A helical minibinder against fatty acid-binding-like protein 5

The surface this binder covers on fatty acid-binding-like protein 5, from Spirurina, is a short helix and its neighbouring loops. The binder has 81 residues and meets it mainly with its first and third helices. All structures and outcomes described here come from computation, and none has been measured at the bench.

Target sequence: MSELFVGEWDLEFSENFAEYLEDVGVNPFLRAIATSARPTICISIEDGKWTIKTKTAMRTLVLEFRLDEEFEDCTPDGRQMISIVRKIDDRRLEQRQQPKKKGQVASLITRYIDDEGHFVVELCALKQNGHTARRVHRKRLR

Starting binder sequence: EEEEEEEEEEEEEREGLGRDLFAIAQRLYEKYGPNAKHPEDVDELYKEFNKLGLTEEQKEELRRILERFAKILEEERKRRQ

Predicted starting complex, target first:
């Protein structure tokens, strides 16, 4: 079930990502970096511990967590968060990302495998008129 | 001695942030970039990045990023008009 996520995933399509980043307060320079990236996302699970690595030419980000357990999360642009990831169904995870600093925007991040076998990340800024980014990845063969 | 300490700090910064240009970019933005409101302000950031001894590949990627940054600033300028 959860092994559907395991593997290496190459970004193929992105929409509203710049708008989402602006909604959550990422500065224009970091938005330029993020929207220019062509990441590969590497997902592994060992003994219930999830590791999601986002590899780009500029850096590799590492997210580690266990389902249903709060963890401290630092966004790529340095915002400090408390997150929890829950399994919604066999193909869908939901991360609730709550800022530690008053005034920063919370996010709902959904990660799922779609009917065509793509890995999709949806990032929703939890503010009035917030945008939802959708980023679609194709599984790397071999 | 003061020059040696400055060189060690710069080397440690480069080594600690060596392949993570994102951290370097954020520090330079915090120092120079909050006042960058116009496309021409991007040239100052480019000059500061060139001081870091980047590889040619890193410089080329930086150019692409700065071009996109300048476009973002121009779009924001148009929205304010």
């Amino acid at each position: 079930m959860s092994e559907l996520f395991v593997g290496e995933w190459d970004l193929e399509f992105s929409e509203n990502f710049a708008e989402y980043l602006e909604d959550v307060g990422v500065n224009p320079f970091l938005r330029a970096i993020a929207t220019s990236a062509r990441p590969t996302i590497c997902i592994s699970i060992e003994d219930g511990k999830w590791t999601i690595k986002t590899k780009t030419a500029m850096r590799t980000l590492v997210l580690e967590f266990r389902l249903d357990e709060e963890f401290e999360d630092c966004t790529p642009d340095g915002r400090q968060m408390i997150s929890i990831v829950r399994k919604i169904d066999d193909r869908r995870l939901e991360q609730r990302q709550q800022p530690k600093k008053k005034g920063q925007v919370a996010s709902l991040i959904t990660r799922y495998i779609d009917d065509e076998g793509h890995f999709v990340v949806e990032l929703c800024a939890l503010k009035q008129n917030g945008h939802t980014a959708r980023r679609v990845h194709r599984k790397r063969l071999r | 001695e003061e020059e040696e300490e400055e060189e060690e700090e710069e080397e440690e910064e480069r080594e600690g942030l060596g392949r993570d240009l994102f951290a370097i970019a954020q520090r330079l933005y915090e120092k120079y970039g909050p006042n960058a409101k116009h496309p021409e302000d991007v040239d100052e950031l480019y000059k500061e990045f060139n001081k870091l001894g980047l590889t040619e590949e890193q410089k080329e990627e930086l150019r692409r990023i700065l071009e996109r940054f300048a476009k973002i600033l121009e779009e924001e300028r148009k929205r304010r008009q």

The target helix displays nonpolar P28, F29, L30, A32 and I33, with M58 on a nearby loop and charged E22 and R31 to one side. Each step edits the binder and is compared with the best design so far, initially the starting sequence.

1. Once E61R is made, the predicted interaction with the target stays about as strong as before. In the binder's third helix, E61 lies against target M58, while the arginine reaches A57 instead. Binder F22 picks up M58, and binder F49 and L66 lose touch with target F29. Neither side chain at 61 forms a salt bridge with the target, which may explain why reversing the charge matters so little. The edit is not kept.

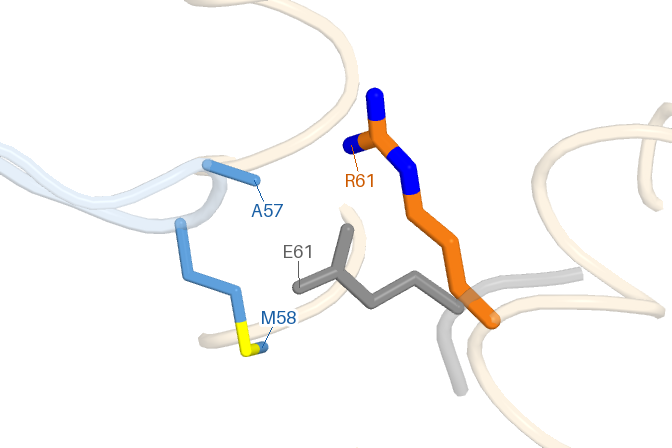
E61R is shown beside target A57 and M58, with the old side chain in gray, the new one in orange and the target's residues in blue. In every panel, a dashed line is a polar contact in that particular model; the description keeps to bonds found in a majority of the models.

2. Incorporating R19Q and Y29W is predicted to reduce affinity. Binder R19 is a loop residue with no lasting target contact, whereas Y29, in the first helix, rests on target N27 and P28. The edited binder cannot be placed reliably, so its contacts are unknown. The larger tryptophan may fit poorly at the start of the target helix, but the two effects cannot be separated. Both edits are dropped.

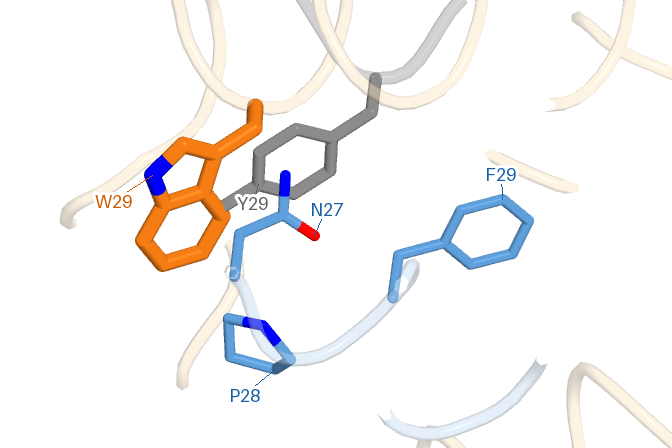
Y29W is shown with target N27, P28 and F29.

3. With F69N, the modelled hold of the binder on the target loosens greatly. F69, in the third helix, sets its ring against target P28 and F29, and with asparagine no dependable binding arrangement emerges. Proline and phenylalanine present hydrocarbon surfaces that suit an aromatic partner. A small amide probably covers less of them, and would give up water without finding hydrogen bonds in return. F69 stays.

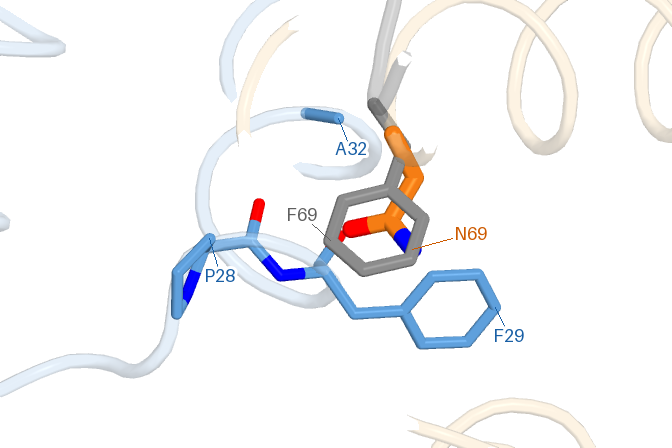
F69N is shown with target P28, F29 and A32.

4. Pairing E61R with R79L sends predicted binding down. Originally, binder E61 touches target M58, and R79, late in the third helix, forms a salt bridge with target E22. The new complex is too uncertain to read. Since E61R alone changes little in step 1, suspicion falls on R79L, as leucine cannot answer the charge of E22. Neither edit is retained.

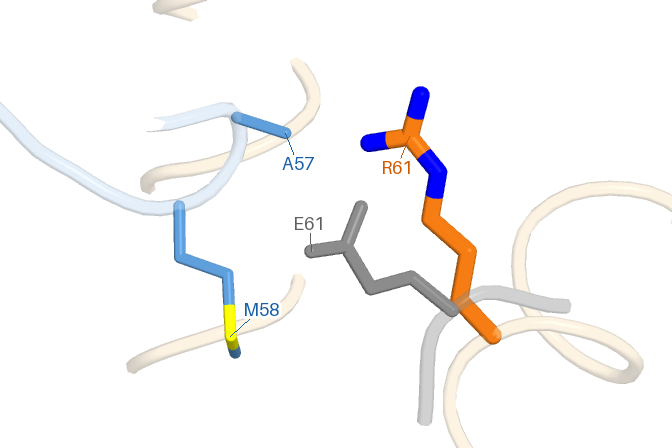
E61R is shown with target A57 and M58.

5. Once Y29E and R68Q are made, the computed interaction is roughly preserved. Binder E29 gives up the tyrosine's contact with target P28, but stays against N27 and hydrogen-bonds to it. In the third helix, Q68 keeps the arginine's contact with target A32 while losing T35 and the hydrogen bond to S36. Elsewhere, binder R14 meets target A57 and M58 and hydrogen-bonds to T60, and binder L66 leaves target F29. Gains and losses plausibly cancel, and the best design so far is unchanged.

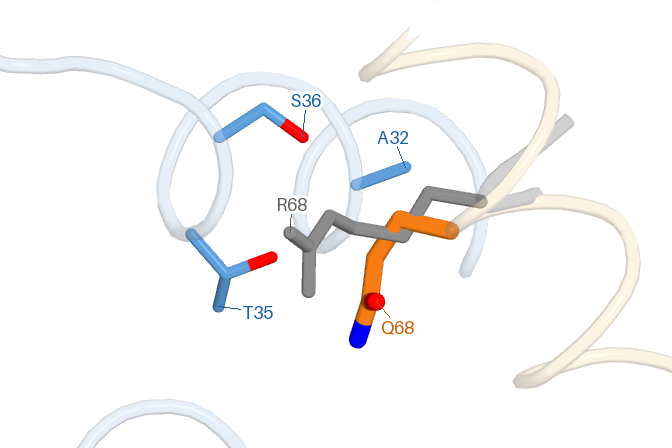
R68Q is shown with target A32, T35 and S36.

6. Incorporating K47R is not expected to alter affinity appreciably. The position lies in the binder's second helix, where neither lysine nor arginine makes steady contact with the target. An exchange that conserves charge away from the interface has little to act on, and it is not adopted.

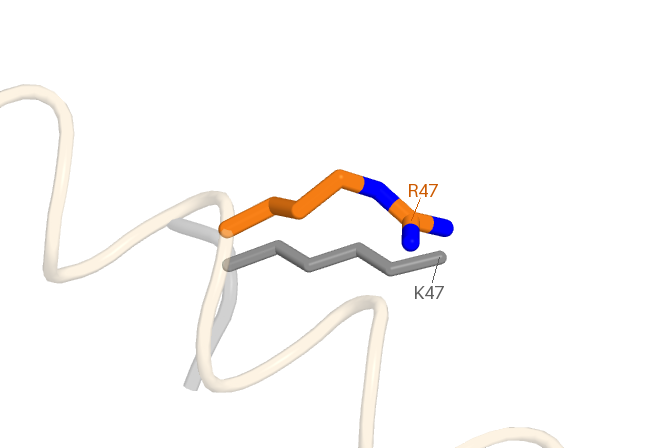
K47R is shown, with no target residue near enough to draw.

7. With R19S and D20L, the binder's predicted hold loosens. Both positions are in the loop before its first helix, and neither engages the target steadily before or after. Binder R14 even gains contacts with target A57 and M58, so the contacts do not explain the loss. An aspartate just ahead of a helix often stabilizes its first turn, and leucine may remove that support, though this is conjecture. The pair is discarded.

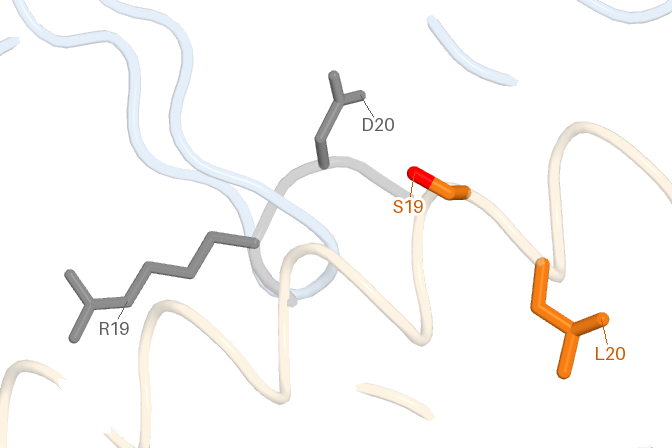
R19S and D20L are shown with the old binder laid onto the new pose, and no target residue is near enough to draw.

8. For F22Y together with I72E, predicted binding goes down sharply. Binder F22, in the first helix, nestles among target L30, I33, R59, P76 and D77. I72, in the third, covers target P28, R31 and A32. No trustworthy placement is found for the edited binder. Both edits put polar groups into close packing, and although glutamate might in principle pair with R31, it would also face proline and alanine. Either edit could be responsible, and both are rejected.

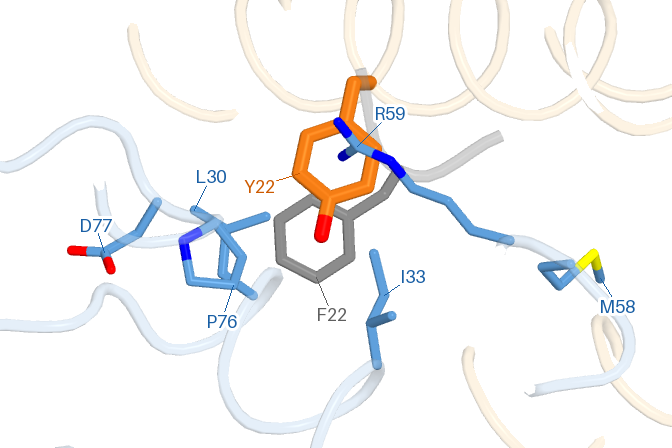
F22Y is shown with target L30, I33, M58, R59, P76 and D77.

9. Once I65V is made, the modelled interaction with the target is strengthened. In the third helix, isoleucine touches target F29, A32, I33 and M58; valine, one carbon smaller, keeps all but M58. Other contacts also lapse: binder F49 with target F29, binder L73 with target P28, and the hydrogen bond from binder R68 to target S36. The gain is thus not explained by added contacts. Perhaps the smaller branched side chain lets the helices settle together more comfortably. This becomes the best design so far.

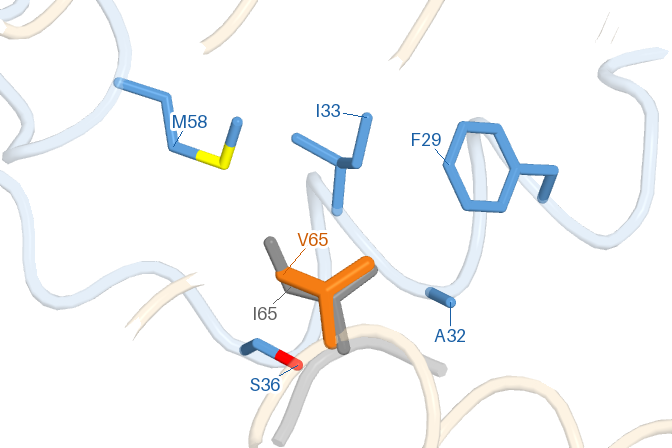
I65V is shown with target F29, A32, I33, S36 and M58.

10. Incorporating E15F and R68W is predicted to reduce affinity greatly. Binder position 15, in a loop, has no stable target contact with either residue. R68 now touches only target A32, and tryptophan adds S36, so the loss is not evident from the contacts. A rigid indole may suit this partly polar end of the target helix poorly, or an exposed phenylalanine may unsettle the binder. Neither edit goes forward.

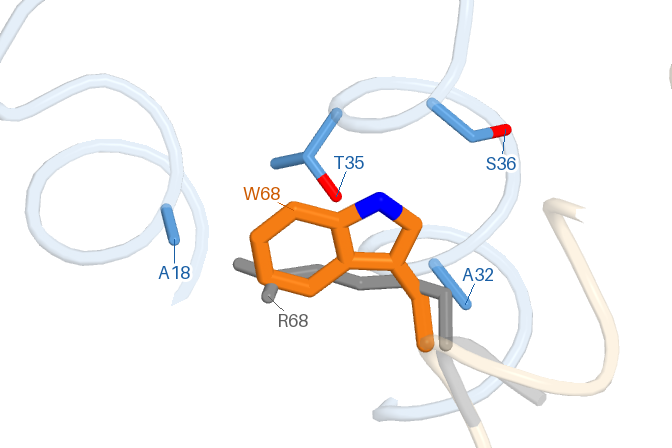
R68W is shown with target A18, A32, T35 and S36.

11. With Q26M and R64K, the computed hold on the target tightens. Binder Q26, in the first helix, began with a hydrogen bond to the backbone of target D77, but in the best design so far it only grazes F29 and L30. Methionine settles against both, as suits a flexible nonpolar side chain. In the third helix, R64 sits near target R38, a like charge, whereas lysine just brushes S36. Better packing and eased repulsion could each contribute, and both edits are carried forward.

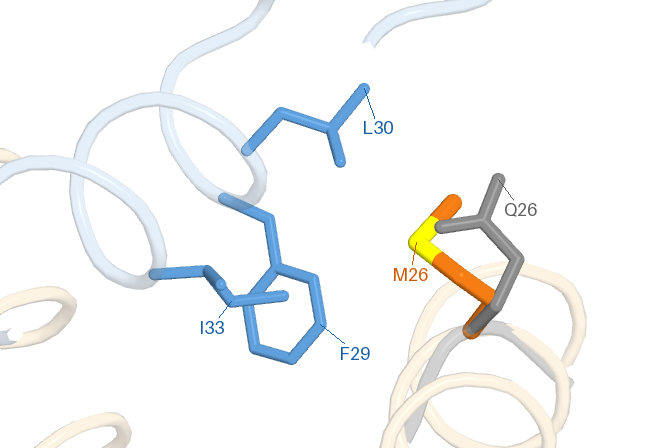
Q26M is shown with target F29, L30 and I33.

12. When E74A and E76M are added, predicted binding goes up. Both lie in the binder's third helix, where position 74 makes no regular target contact either way. E76 forms a salt bridge with target R31, and methionine exchanges this for contact with P28. An exposed ion pair competes with water, so covering the proline may be worth more. Alanine may also help by favoring the helix, and the credit cannot be divided. The pair joins the best design so far.

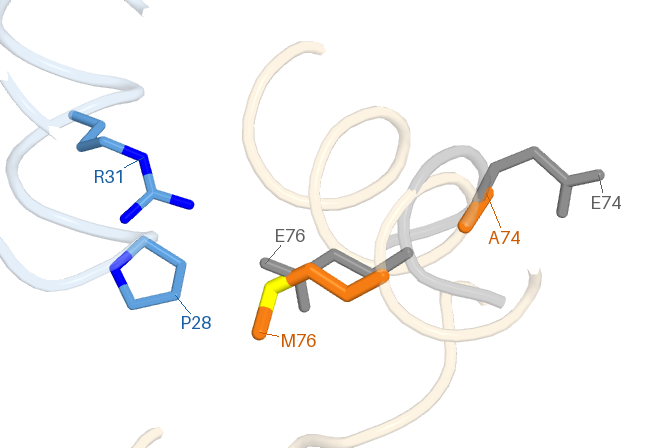
E76M and E74A are shown with target P28 and R31.

13. Once D20E and Y29L are made, the predicted interaction is severely undermined. Binder D20, in the loop, only skims target M58, while Y29 now lies against target N27 and F29. The variant's position on the target is unresolved. Leucine lacks a polar group for N27, unlike the glutamate tolerated in step 5, but D20 is also replaced in the unfavorable step 7. Either change may be at fault, and neither is kept.

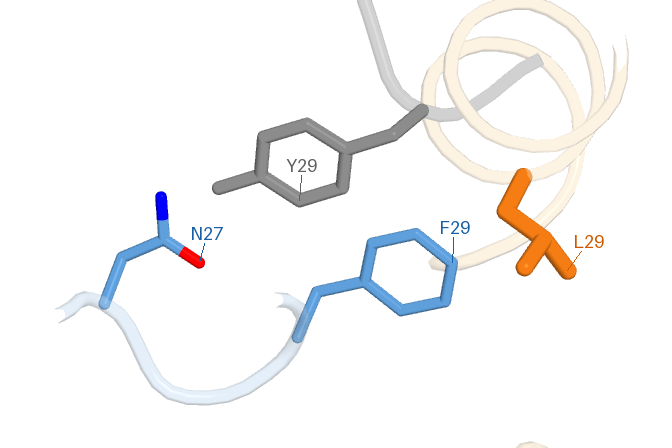
Y29L is shown with target N27 and F29.

14. Incorporating M76L leaves expected affinity about the same. Leucine in the binder's third helix rests on target P28 just as methionine does. This suggests that the site accepts a medium-sized nonpolar side chain without much regard to its shape. M76 remains.

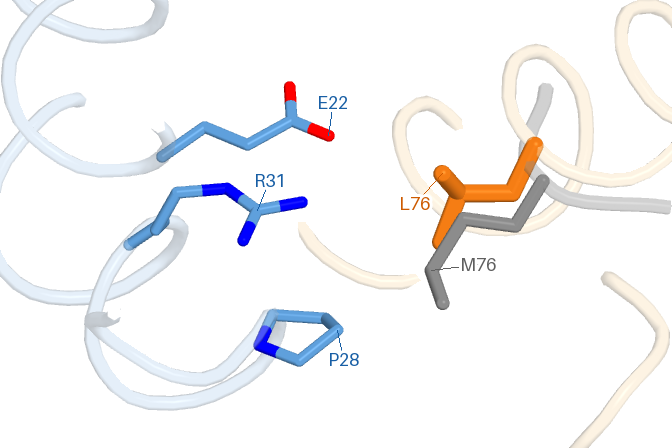
M76L is shown with target E22, P28 and R31.

15. With A25V, the modelled hold of the binder loosens. Alanine and valine at this first-helix position both touch target F29, so the added bulk finds no new partner. Valine may crowd the ring, and its branching near the backbone is less favorable in a helix. A25 is retained.

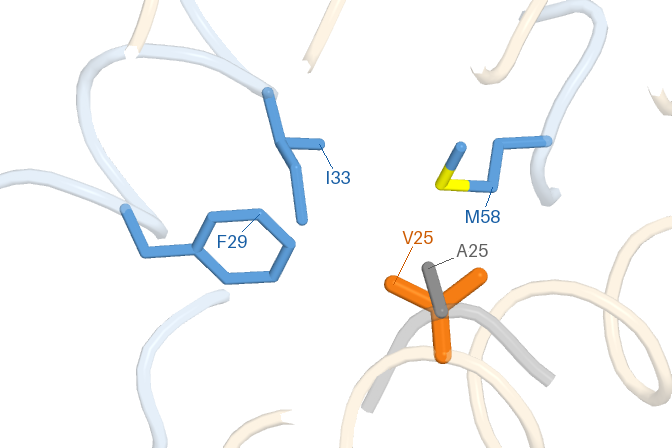
A25V is shown with target F29, I33 and M58.

16. On combining E61H and L62A, predicted binding falls steeply. In the binder's third helix, E61 now contacts target A57 and L62 lightly touches M58. The edited complex is too poorly defined to show what replaces them. Since position 61 tolerates arginine in step 1, lost leucine packing within the binder is a plausible cause, though histidine is not cleared. Both edits are set aside.

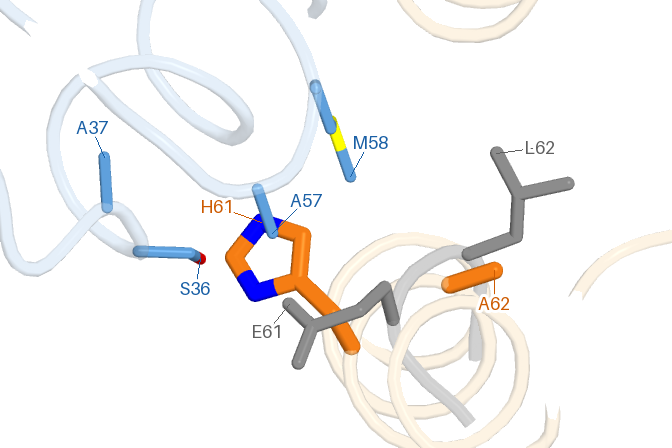
E61H and L62A are shown with target S36, A37, A57 and M58.

The best design overall is that of step 12, carrying Q26M, R64K, I65V, E74A and E76M. It is predicted to bind far better than the starting design, with a confidently modelled interface.

Final binder sequence: EEEEEEEEEEEEEREGLGRDLFAIAMRLYEKYGPNAKHPEDVDELYKEFNKLGLTEEQKEELRKVLERFAKILAEMRKRRQ

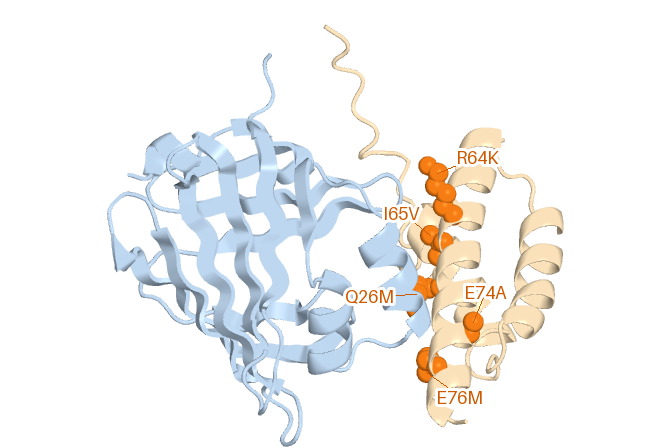
The final complex is shown with the target in pale blue, the binder in pale orange and the side chains that differ from the start as orange spheres.

The predictions favor a nonpolar binder face fitted around target P28 and F29. On the binder's first helix, this means an aromatic F22 against target L30, I33, M58 and R59, L21 beside M58, a small A25 at F29, and a flexible M26 over F29 and L30. On the third, it means a compact V65 against target F29, A32 and I33, an aromatic F69 on P28 and F29, an aliphatic I72 across P28, R31 and A32, and methionine or leucine at 76 on P28. At the rim, the favored design keeps binder R79 paired with target E22 and Y29 beside target N27.

The predictions most directly discourage a small polar residue at binder position 69 and valine's extra bulk at 25. Less certainly, because the evidence comes from paired edits, they discourage added polarity at 22 and 72, tryptophan or leucine at 29, tryptophan at 68, and replacing D20, L62 or R79. Well-fitted side chains appear to matter more on this surface than additional contacts.